The starting design is a nanobody modelled against a hemerythrin-like domain-containing protein from Alphaproteobacteria, with its three CDR loops resting on a largely helical surface. All structures and binding outcomes described here are computed, not measured.

Target: MTENVPIHDLAELTRFIETRYHAHHREQLPPLVDLAEKVETVHFGDKDVPEGLSDLLRRIIGEMEAHMKKEELILFPAIRIGGMPGIENPIAVMRADHDDHVQEVAEIRRLTHDLALPDGACRTWAVLYAGLAEFISDLEEHIRLENDVLFPQFETQGARHV

Starting nanobody: QVQLQESGGGLVQAGGSLRLSCATSTHTFTPWAMAWFRQAPGKEREFVAVLNILLVTTDYANSVKNRFTISRDNAKNTVYLQMNSLKPEDTAVYYCAAQYLIGDTRDPNYYDNWGQGTQVTVSS

The two are predicted to dock like this:
């Protein structure tokens, strides 16, 4: 049983996404950058080192913030009042952003060999990969709630609510 | 590496027209806004036009209103600036810029990504 997600009240769903996922991602990512930097530095030259991971995570922080602000400041307020004319355009933009995040997750998995800890990996390395697994799981559910639960309400029937 | 590339500048007689283009070389997250700024010699960079990508709205500097039109081709991910009835005071380097974090769309300090610029020269 997953968390109590308010799928039957779209306004509450947007607030849930903001607090459970948007705010949480902002807390999750900076420590992961620090851990990735440490692993890359301390284990430089090891064949299993996820080279470029900290740079990728920094890019994700910036892209995620830009994406989440479009939802928090424009799209979700419009949803909470029942929609807006032309809402399908911002939704399409959000879906495109989500596709880019899916590719970034694939790159995380490529750099980390699907989060496989090498034999004898230090504690920092283990904490990093556990944190990445948690972030990826959270991001995938975040995207699912938006793409599969929230957005469909406005792509075929959203205009009817306004 | 450069993600925004302007083209279409050049020399034109007063009263003439030019169309500037701004394209990205790779797919990136969609910006909140795309804008054109210009900088004449000895002057500060000034706002020309902006297209809000999410809301599909436009805004223009008073000096170019009704002469310039900003538009976008979603299929090619290209933003255009159509410049009609050009005047010598329109002579400048024109810059394309993208704003990813929502902010003041007329303020160049709120733009995260800039092209290299294209020269427009309007002769008398």
């Amino acid at each position: 049983m997953t968390e109590n997600v308010p799928i039957h009240d779209l306004a509450e769903l947007t607030r849930f996404i903001e607090t459970r996922y948007h705010a949480h991602h902002r807390e999750q990512l900076p420590p992961l950058v620090d851990l990735a930097e440490k692993v890359e530095t301390v284990h430089f030259g090891d064949k299993d080192v996820p080279e470029g991971l900290s740079d990728l995570l920094r890019r994700i922080i910036g892209e995620m913030e830009a994406h989440m602000k479009k939802e928090e400041l424009i799209l979700f307020p419009a949803i909470r009042i029942g929609g807006m004319p032309g809402i399908e355009n911002p939704i399409a933009v959000m879906r495109a952003d989500h596709d880019d995040h899916v590719q970034e997750v694939a790159e995380i998995r490529r750099l980390t060999h699907d989060l496989a800890l090498p034999d004898g990996a230090c504690r920092t390395w283990a904490v990093l990969y556990a944190g990445l697994a948690e972030f990826i799981s959270d991001l995938e559910e975040h995207i699912r709630l938006e793409n599969d639960v929230l957005f469909p309400q406005f792509e075929t029937q959203g205009a009817r609510h306004v | 590496q450069v993600q925004l590339q302007e083209s279409g500048g050049g020399l034109v007689q007063a009263g003439g027209s030019l169309r500037l283009s701004c394209a990205t070389s790779t797919h990136t997250f969609t910006p909140w806004a795309m804008a054109w700024f210009r900088q004449a010699p000895g002057k500060e960079r000034e706002f020309v036009a902006v297209l809000n990508i999410l809301l599909v709205t436009t805004d223009y500097a008073n000096s170019v209103k009704n002469r310039f039109t900003i538009s976008r081709d979603n299929a090619k991910n290209t933003v255009y600036l159509q410049m009609n009835s050009l005047k010598p005071e329109d002579t400048a380097v024109y810059y394309c810029a993208a704003q990813y974090l929502i902010g003041d769309t007329r303020d160049p300090n709120y733009y995260d990504n800039w092209g290299q610029g294209t020269q427009v020269t309007v002769s008398s």

Numbering runs sequentially along each chain, with no antibody scheme. In CDR1, H27 hydrogen-bonds to target D100, and F29 lies among target E63, H67, D97, D100 and H101. T30 touches target V93 and makes backbone hydrogen bonds to K70 and D97, while W32 leans on target I74. In CDR2, L54 covers target K70, I74, P90 and V93. I53 and L54 form backbone hydrogen bonds with target N89, which V56 also contacts. In CDR3, L101 meets target E65 and A66, and I102 meets target L73.

Substitutions are always in the nanobody. Each mutant is built from and compared with the baseline, the best design up to that point.

T28->N + T30->E + V56->N is predicted to be severely damaging. The mutant has no reliable pose, so its contacts are unknown. T30 sits beside target D97, where a glutamate could be repelled, but the other substitutions may also contribute.

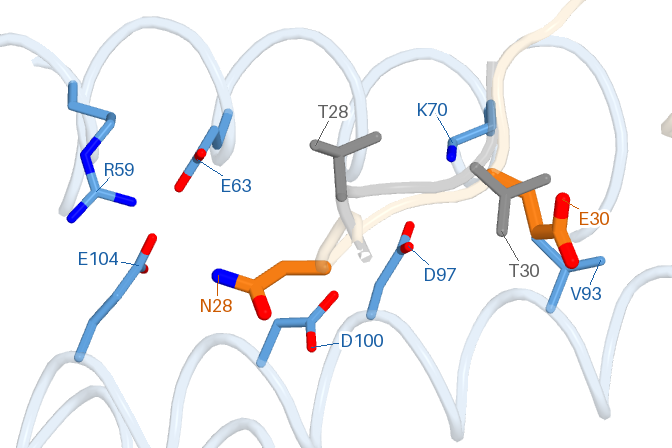
T30->E and T28->N, overlaid on the earlier pose near target K70, D97 and D100, with old side chains gray, new ones orange and target residues blue. Each close-up shows one of several predicted models, with close polar atoms joined by dashes; a bond that most other predictions lack is treated as absent in the text.

F29->D + I53->L + I102->V is expected to be a far weaker binder, with no convincing placement on the target. A plausible cause is the exchange of the F29 ring for a negative charge among target E63, D97 and D100.

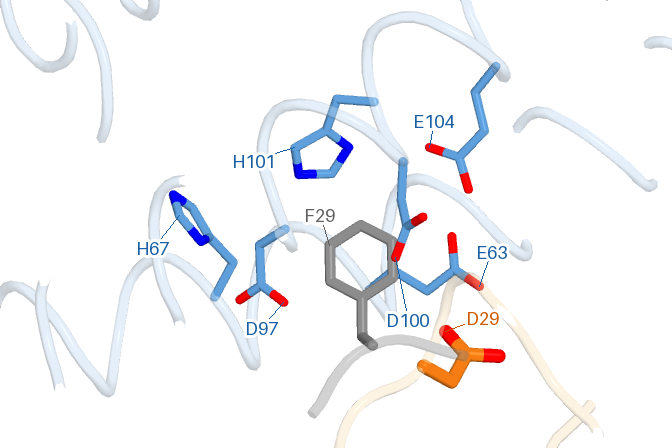
F29->D, overlaid on the earlier pose near target E63, D97 and D100.

V56->A is predicted to improve binding and becomes the baseline. Valine rests against target N89, whereas alanine only grazes it. The contacts do not explain the gain, though a smaller side chain might let CDR2 settle more comfortably.

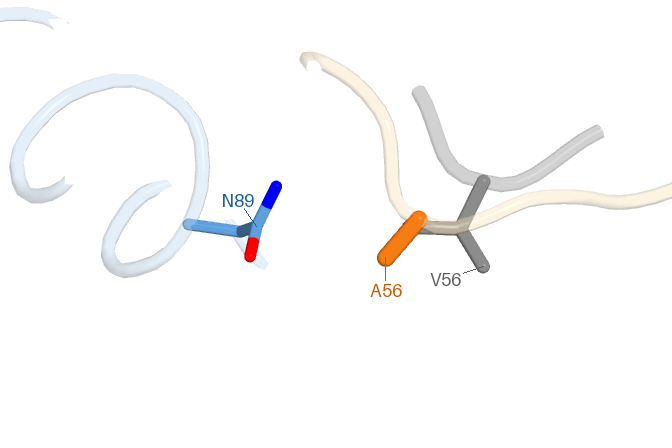
V56->A beside target N89.

Y100->F + L101->S + I102->T is a much poorer predicted binder and cannot be placed with confidence. Y100 hardly reaches the target, but L101 covers target A66, and I102 lies against target K70 and L73. Making both smaller and polar probably sacrifices hydrophobic contact.

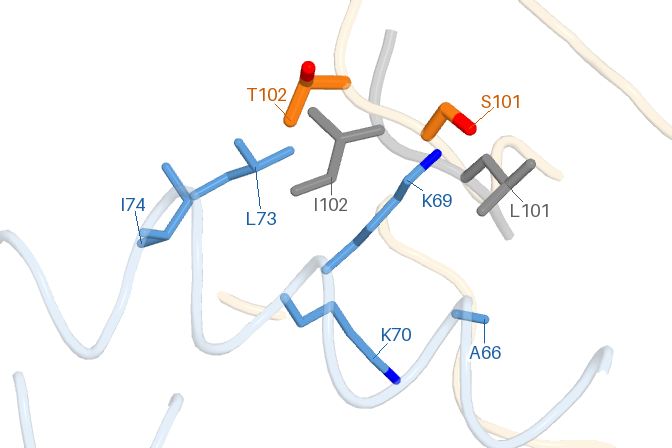
I102->T and L101->S near target A66, K70 and L73.

T28->R + I102->V is predicted to be advantageous, and both substitutions join A56 in the baseline. T28 only brushes target D100, while R28 reaches a salt bridge with target E104, despite the like charge of nearby target R59. V102 keeps the contacts with target K70 and L73 and adds I74. Either change could account for the gain.

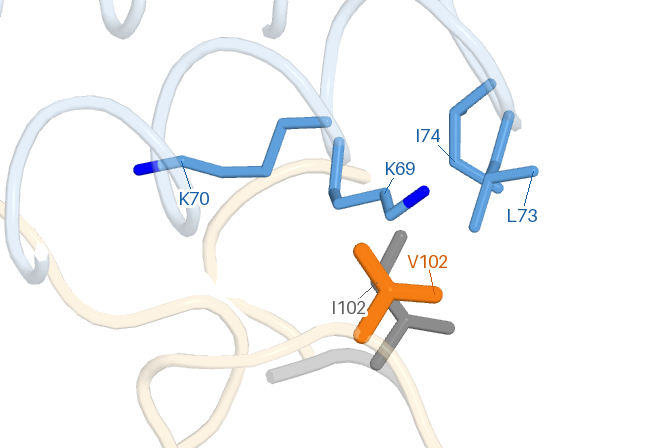
I102->V among target K70, L73 and I74.

R28->T + Y100->T + V102->I is predicted to impair binding greatly. The salt bridge goes, I102 retains only target L73, and F29 loses a backbone hydrogen bond to target D100. Binder position 100 skims target A66 both before and after, so its role cannot be separated from the two reversions.

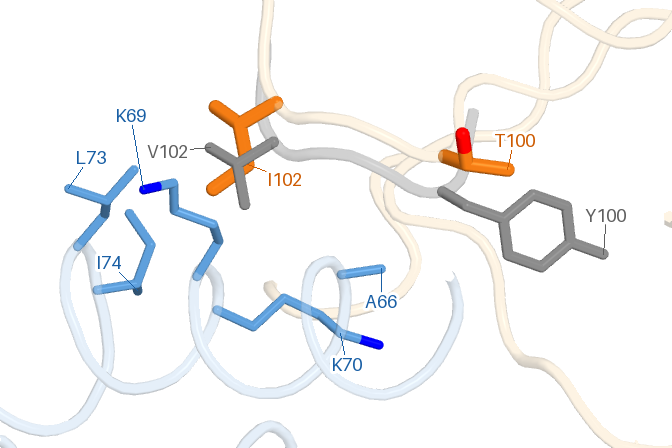
V102->I and Y100->T near target A66, L73 and I74.

L101->F is predicted to be tolerated, with essentially no change, and the baseline keeps leucine. Both side chains rest on target E65 and A66, so the ring seems to find nothing extra.

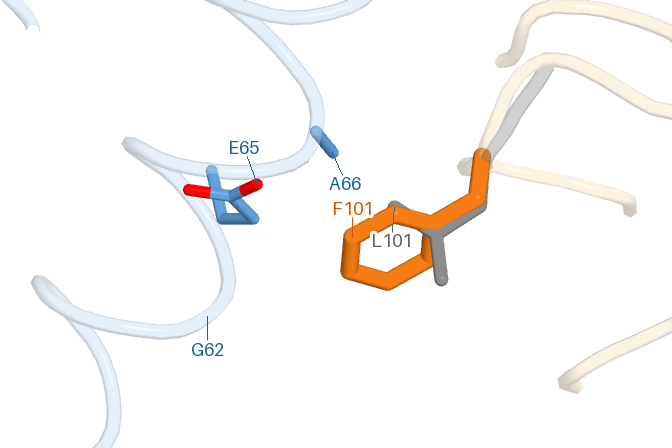
L101->F beside target E65 and A66.

I53->T + L55->F is expected to bind far more weakly, and no trustworthy pose emerges. In the baseline, I53 makes a backbone hydrogen bond to target N89, and L55 lightly touches target I74, M84 and N89. A polar residue or a bulky ring here might distort CDR2.

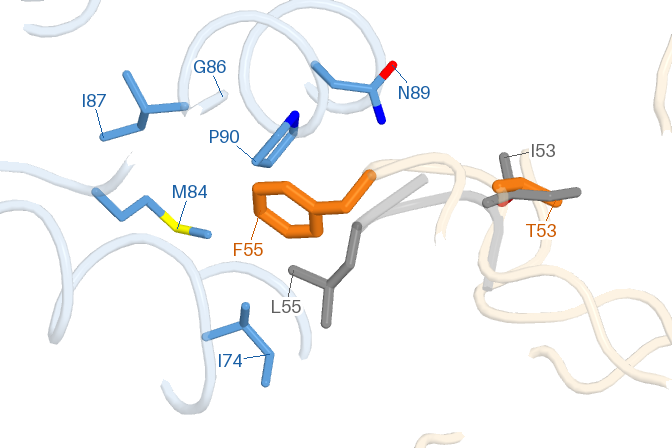
L55->F and I53->T, overlaid on the earlier pose near target I74, M84 and N89.

L54->F + V102->R is a poorer predicted binder. F54 keeps the leucine's contacts and extends to target M94, but R102 loses target K70 and scarcely reaches L73 and I74. The R28 salt bridge and the contact between L101 and target E65 also disappear. Arginine looks the likelier liability, since it brings positive charge to a hydrophobic spot beside target lysines.

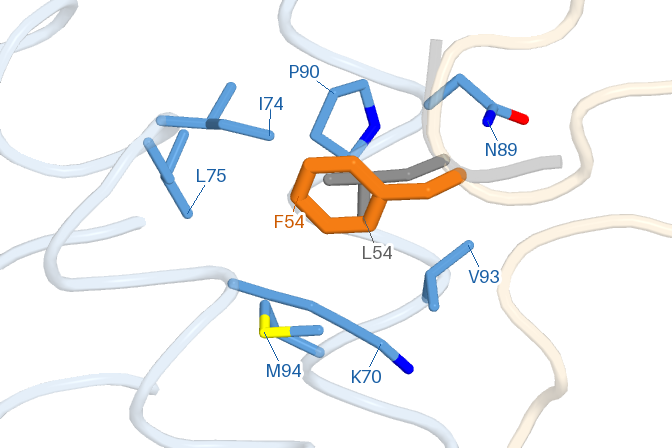
L54->F among target I74, P90, V93 and M94.

F29->H + T30->F is predicted to be very damaging. H29 adds a hydrogen bond to target H101, and F30 reaches target A96 while keeping the threonine's contacts, but the R28 salt bridge is lost. These contacts hardly explain so large a drop, and they show that touching more of the target need not help.

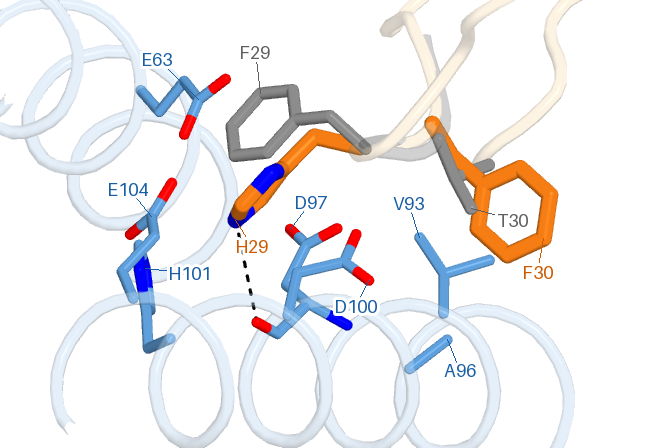
F29->H and T30->F near target V93, A96, D97 and H101.

T30->D + Y100->L is predicted to impair binding severely, leaving no dependable pose. As with the earlier glutamate, an acid at position 30 may be repelled by target D97. Losing the aromatic ring at binder position 100 could matter too.

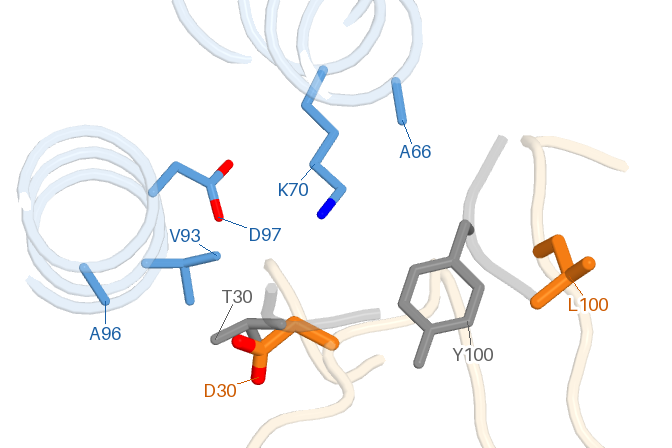
T30->D and Y100->L near target A66, K70 and D97.

F29->M + L54->F is expected to be a stronger binder, and both substitutions are carried forward. M29 lies along target E63, D97, D100 and H101, without the backbone hydrogen bond that F29 made. F54 again reaches target M94, plausibly filling that hydrophobic patch better, and W32 gains target K70. The gain comes even though R28 loses its salt bridge and V102 leaves target I74.

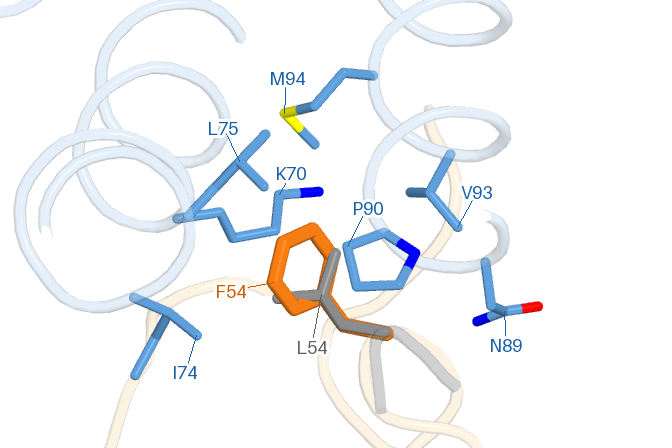
L54->F near target K70, I74, P90 and M94.

M29->F leaves predicted binding about the same, so M29 stays in the baseline. Both residues contact target E63, D97, D100 and H101. Their equivalence points to F54 as the source of the preceding gain, and to R102 as the problem when it accompanied F54.

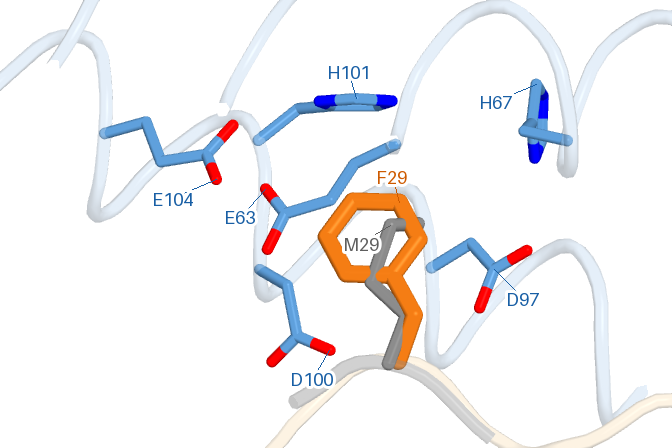
M29->F among target E63, D97, D100 and H101.

L55->P + V102->Q is a far poorer predicted binder, for which no credible pose is found. L55 makes only slight contact, but proline could bend the CDR2 backbone beside target N89. Glutamine puts a polar group where valine fits against target K69, K70 and L73. Either could be responsible.

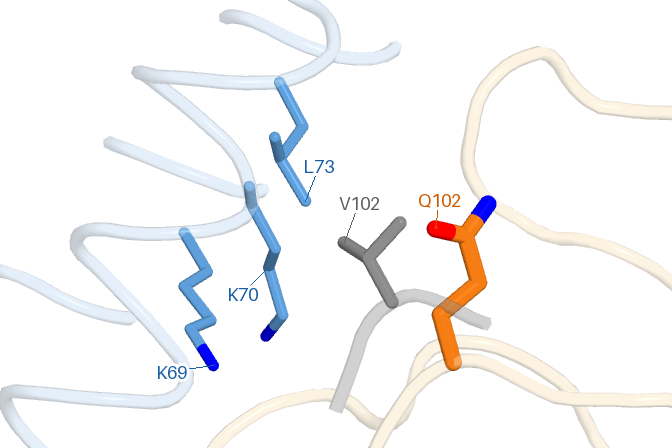
V102->Q near target K69, K70 and L73.

M29->F + W32->F + Y100->W is predicted to improve binding and becomes the baseline. F29 adds target E104 and regains its backbone hydrogen bond to target D100. F32 keeps the tryptophan's contacts with target K70 and I74, while W100 only brushes target A66 and K70. Elsewhere, R28 settles against target D100, T30 recovers its backbone bond to target D97, and V102 returns to target I74. Since M29->F alone was neutral, the gain probably needs at least one of the other aromatic swaps.

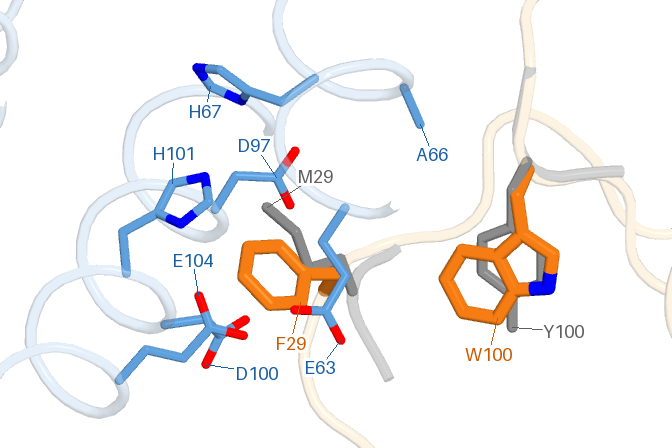
M29->F and Y100->W near target E63, A66, D100 and E104.

F29->L + A56->G is expected to be a weaker binder. L29 keeps target E63 and D97 but loses D100, H101 and E104. R28 shifts from target D100 toward R59, and T30 loses its bond to target D97. G56 nearly lets go of target N89, which alanine contacts in this baseline. Leucine may fill its site too little, or glycine may loosen CDR2.

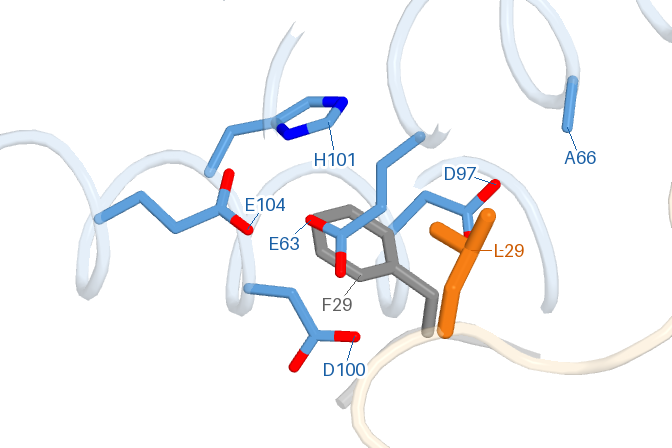
F29->L among target E63, D97, D100 and H101.

The best design overall carries T28->R + W32->F + L54->F + V56->A + Y100->W + I102->V. It is a far better predicted binder than the start, and its interface is modelled with confidence.

Final nanobody: QVQLQESGGGLVQAGGSLRLSCATSTHRFTPFAMAWFRQAPGKEREFVAVLNIFLATTDYANSVKNRFTISRDNAKNTVYLQMNSLKPEDTAVYYCAAQWLVGDTRDPNYYDNWGQGTQVTVSS

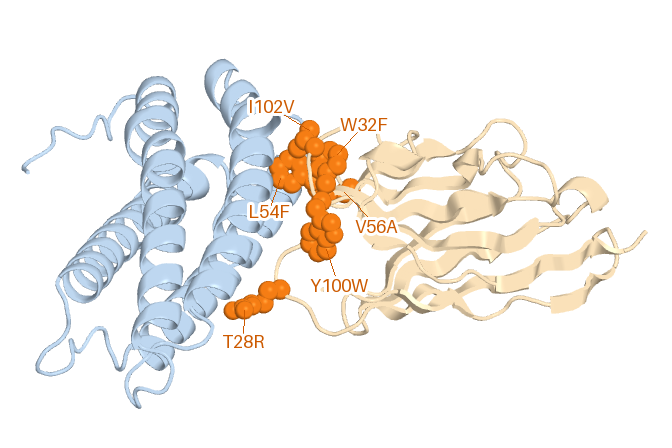
The whole final complex, with the target pale blue, the nanobody pale orange and side chains that differ from the start as orange spheres.

The predictions favor an interface carried by binder positions 29, 30, 54 and 102. Position 29 suits phenylalanine or methionine, lying between target E63 and the helix bearing D97, D100 and H101. Position 30 does best as threonine, with backbone bonds to target K70 and D97. Position 54 favors phenylalanine on the hydrophobic patch of target I74, P90, V93 and M94, while the CDR2 backbone holds target N89. Position 102 suits a compact hydrophobic residue such as valine against target K70, L73 and I74.

Around these, the predictions favor alanine at binder position 56 and accept leucine or phenylalanine at 101. R28, F32 and W100 belong to the best design, but none was tested alone, and the R28 salt bridge is absent from the final model.

The changes to avoid are acids at binder positions 29 and 30, polar or charged residues at 101 and 102, non-aromatic residues at 100, and disturbance of 53 and 55. Each appeared only alongside other substitutions, so these cautions are inferred from combinations with poorer predicted binding.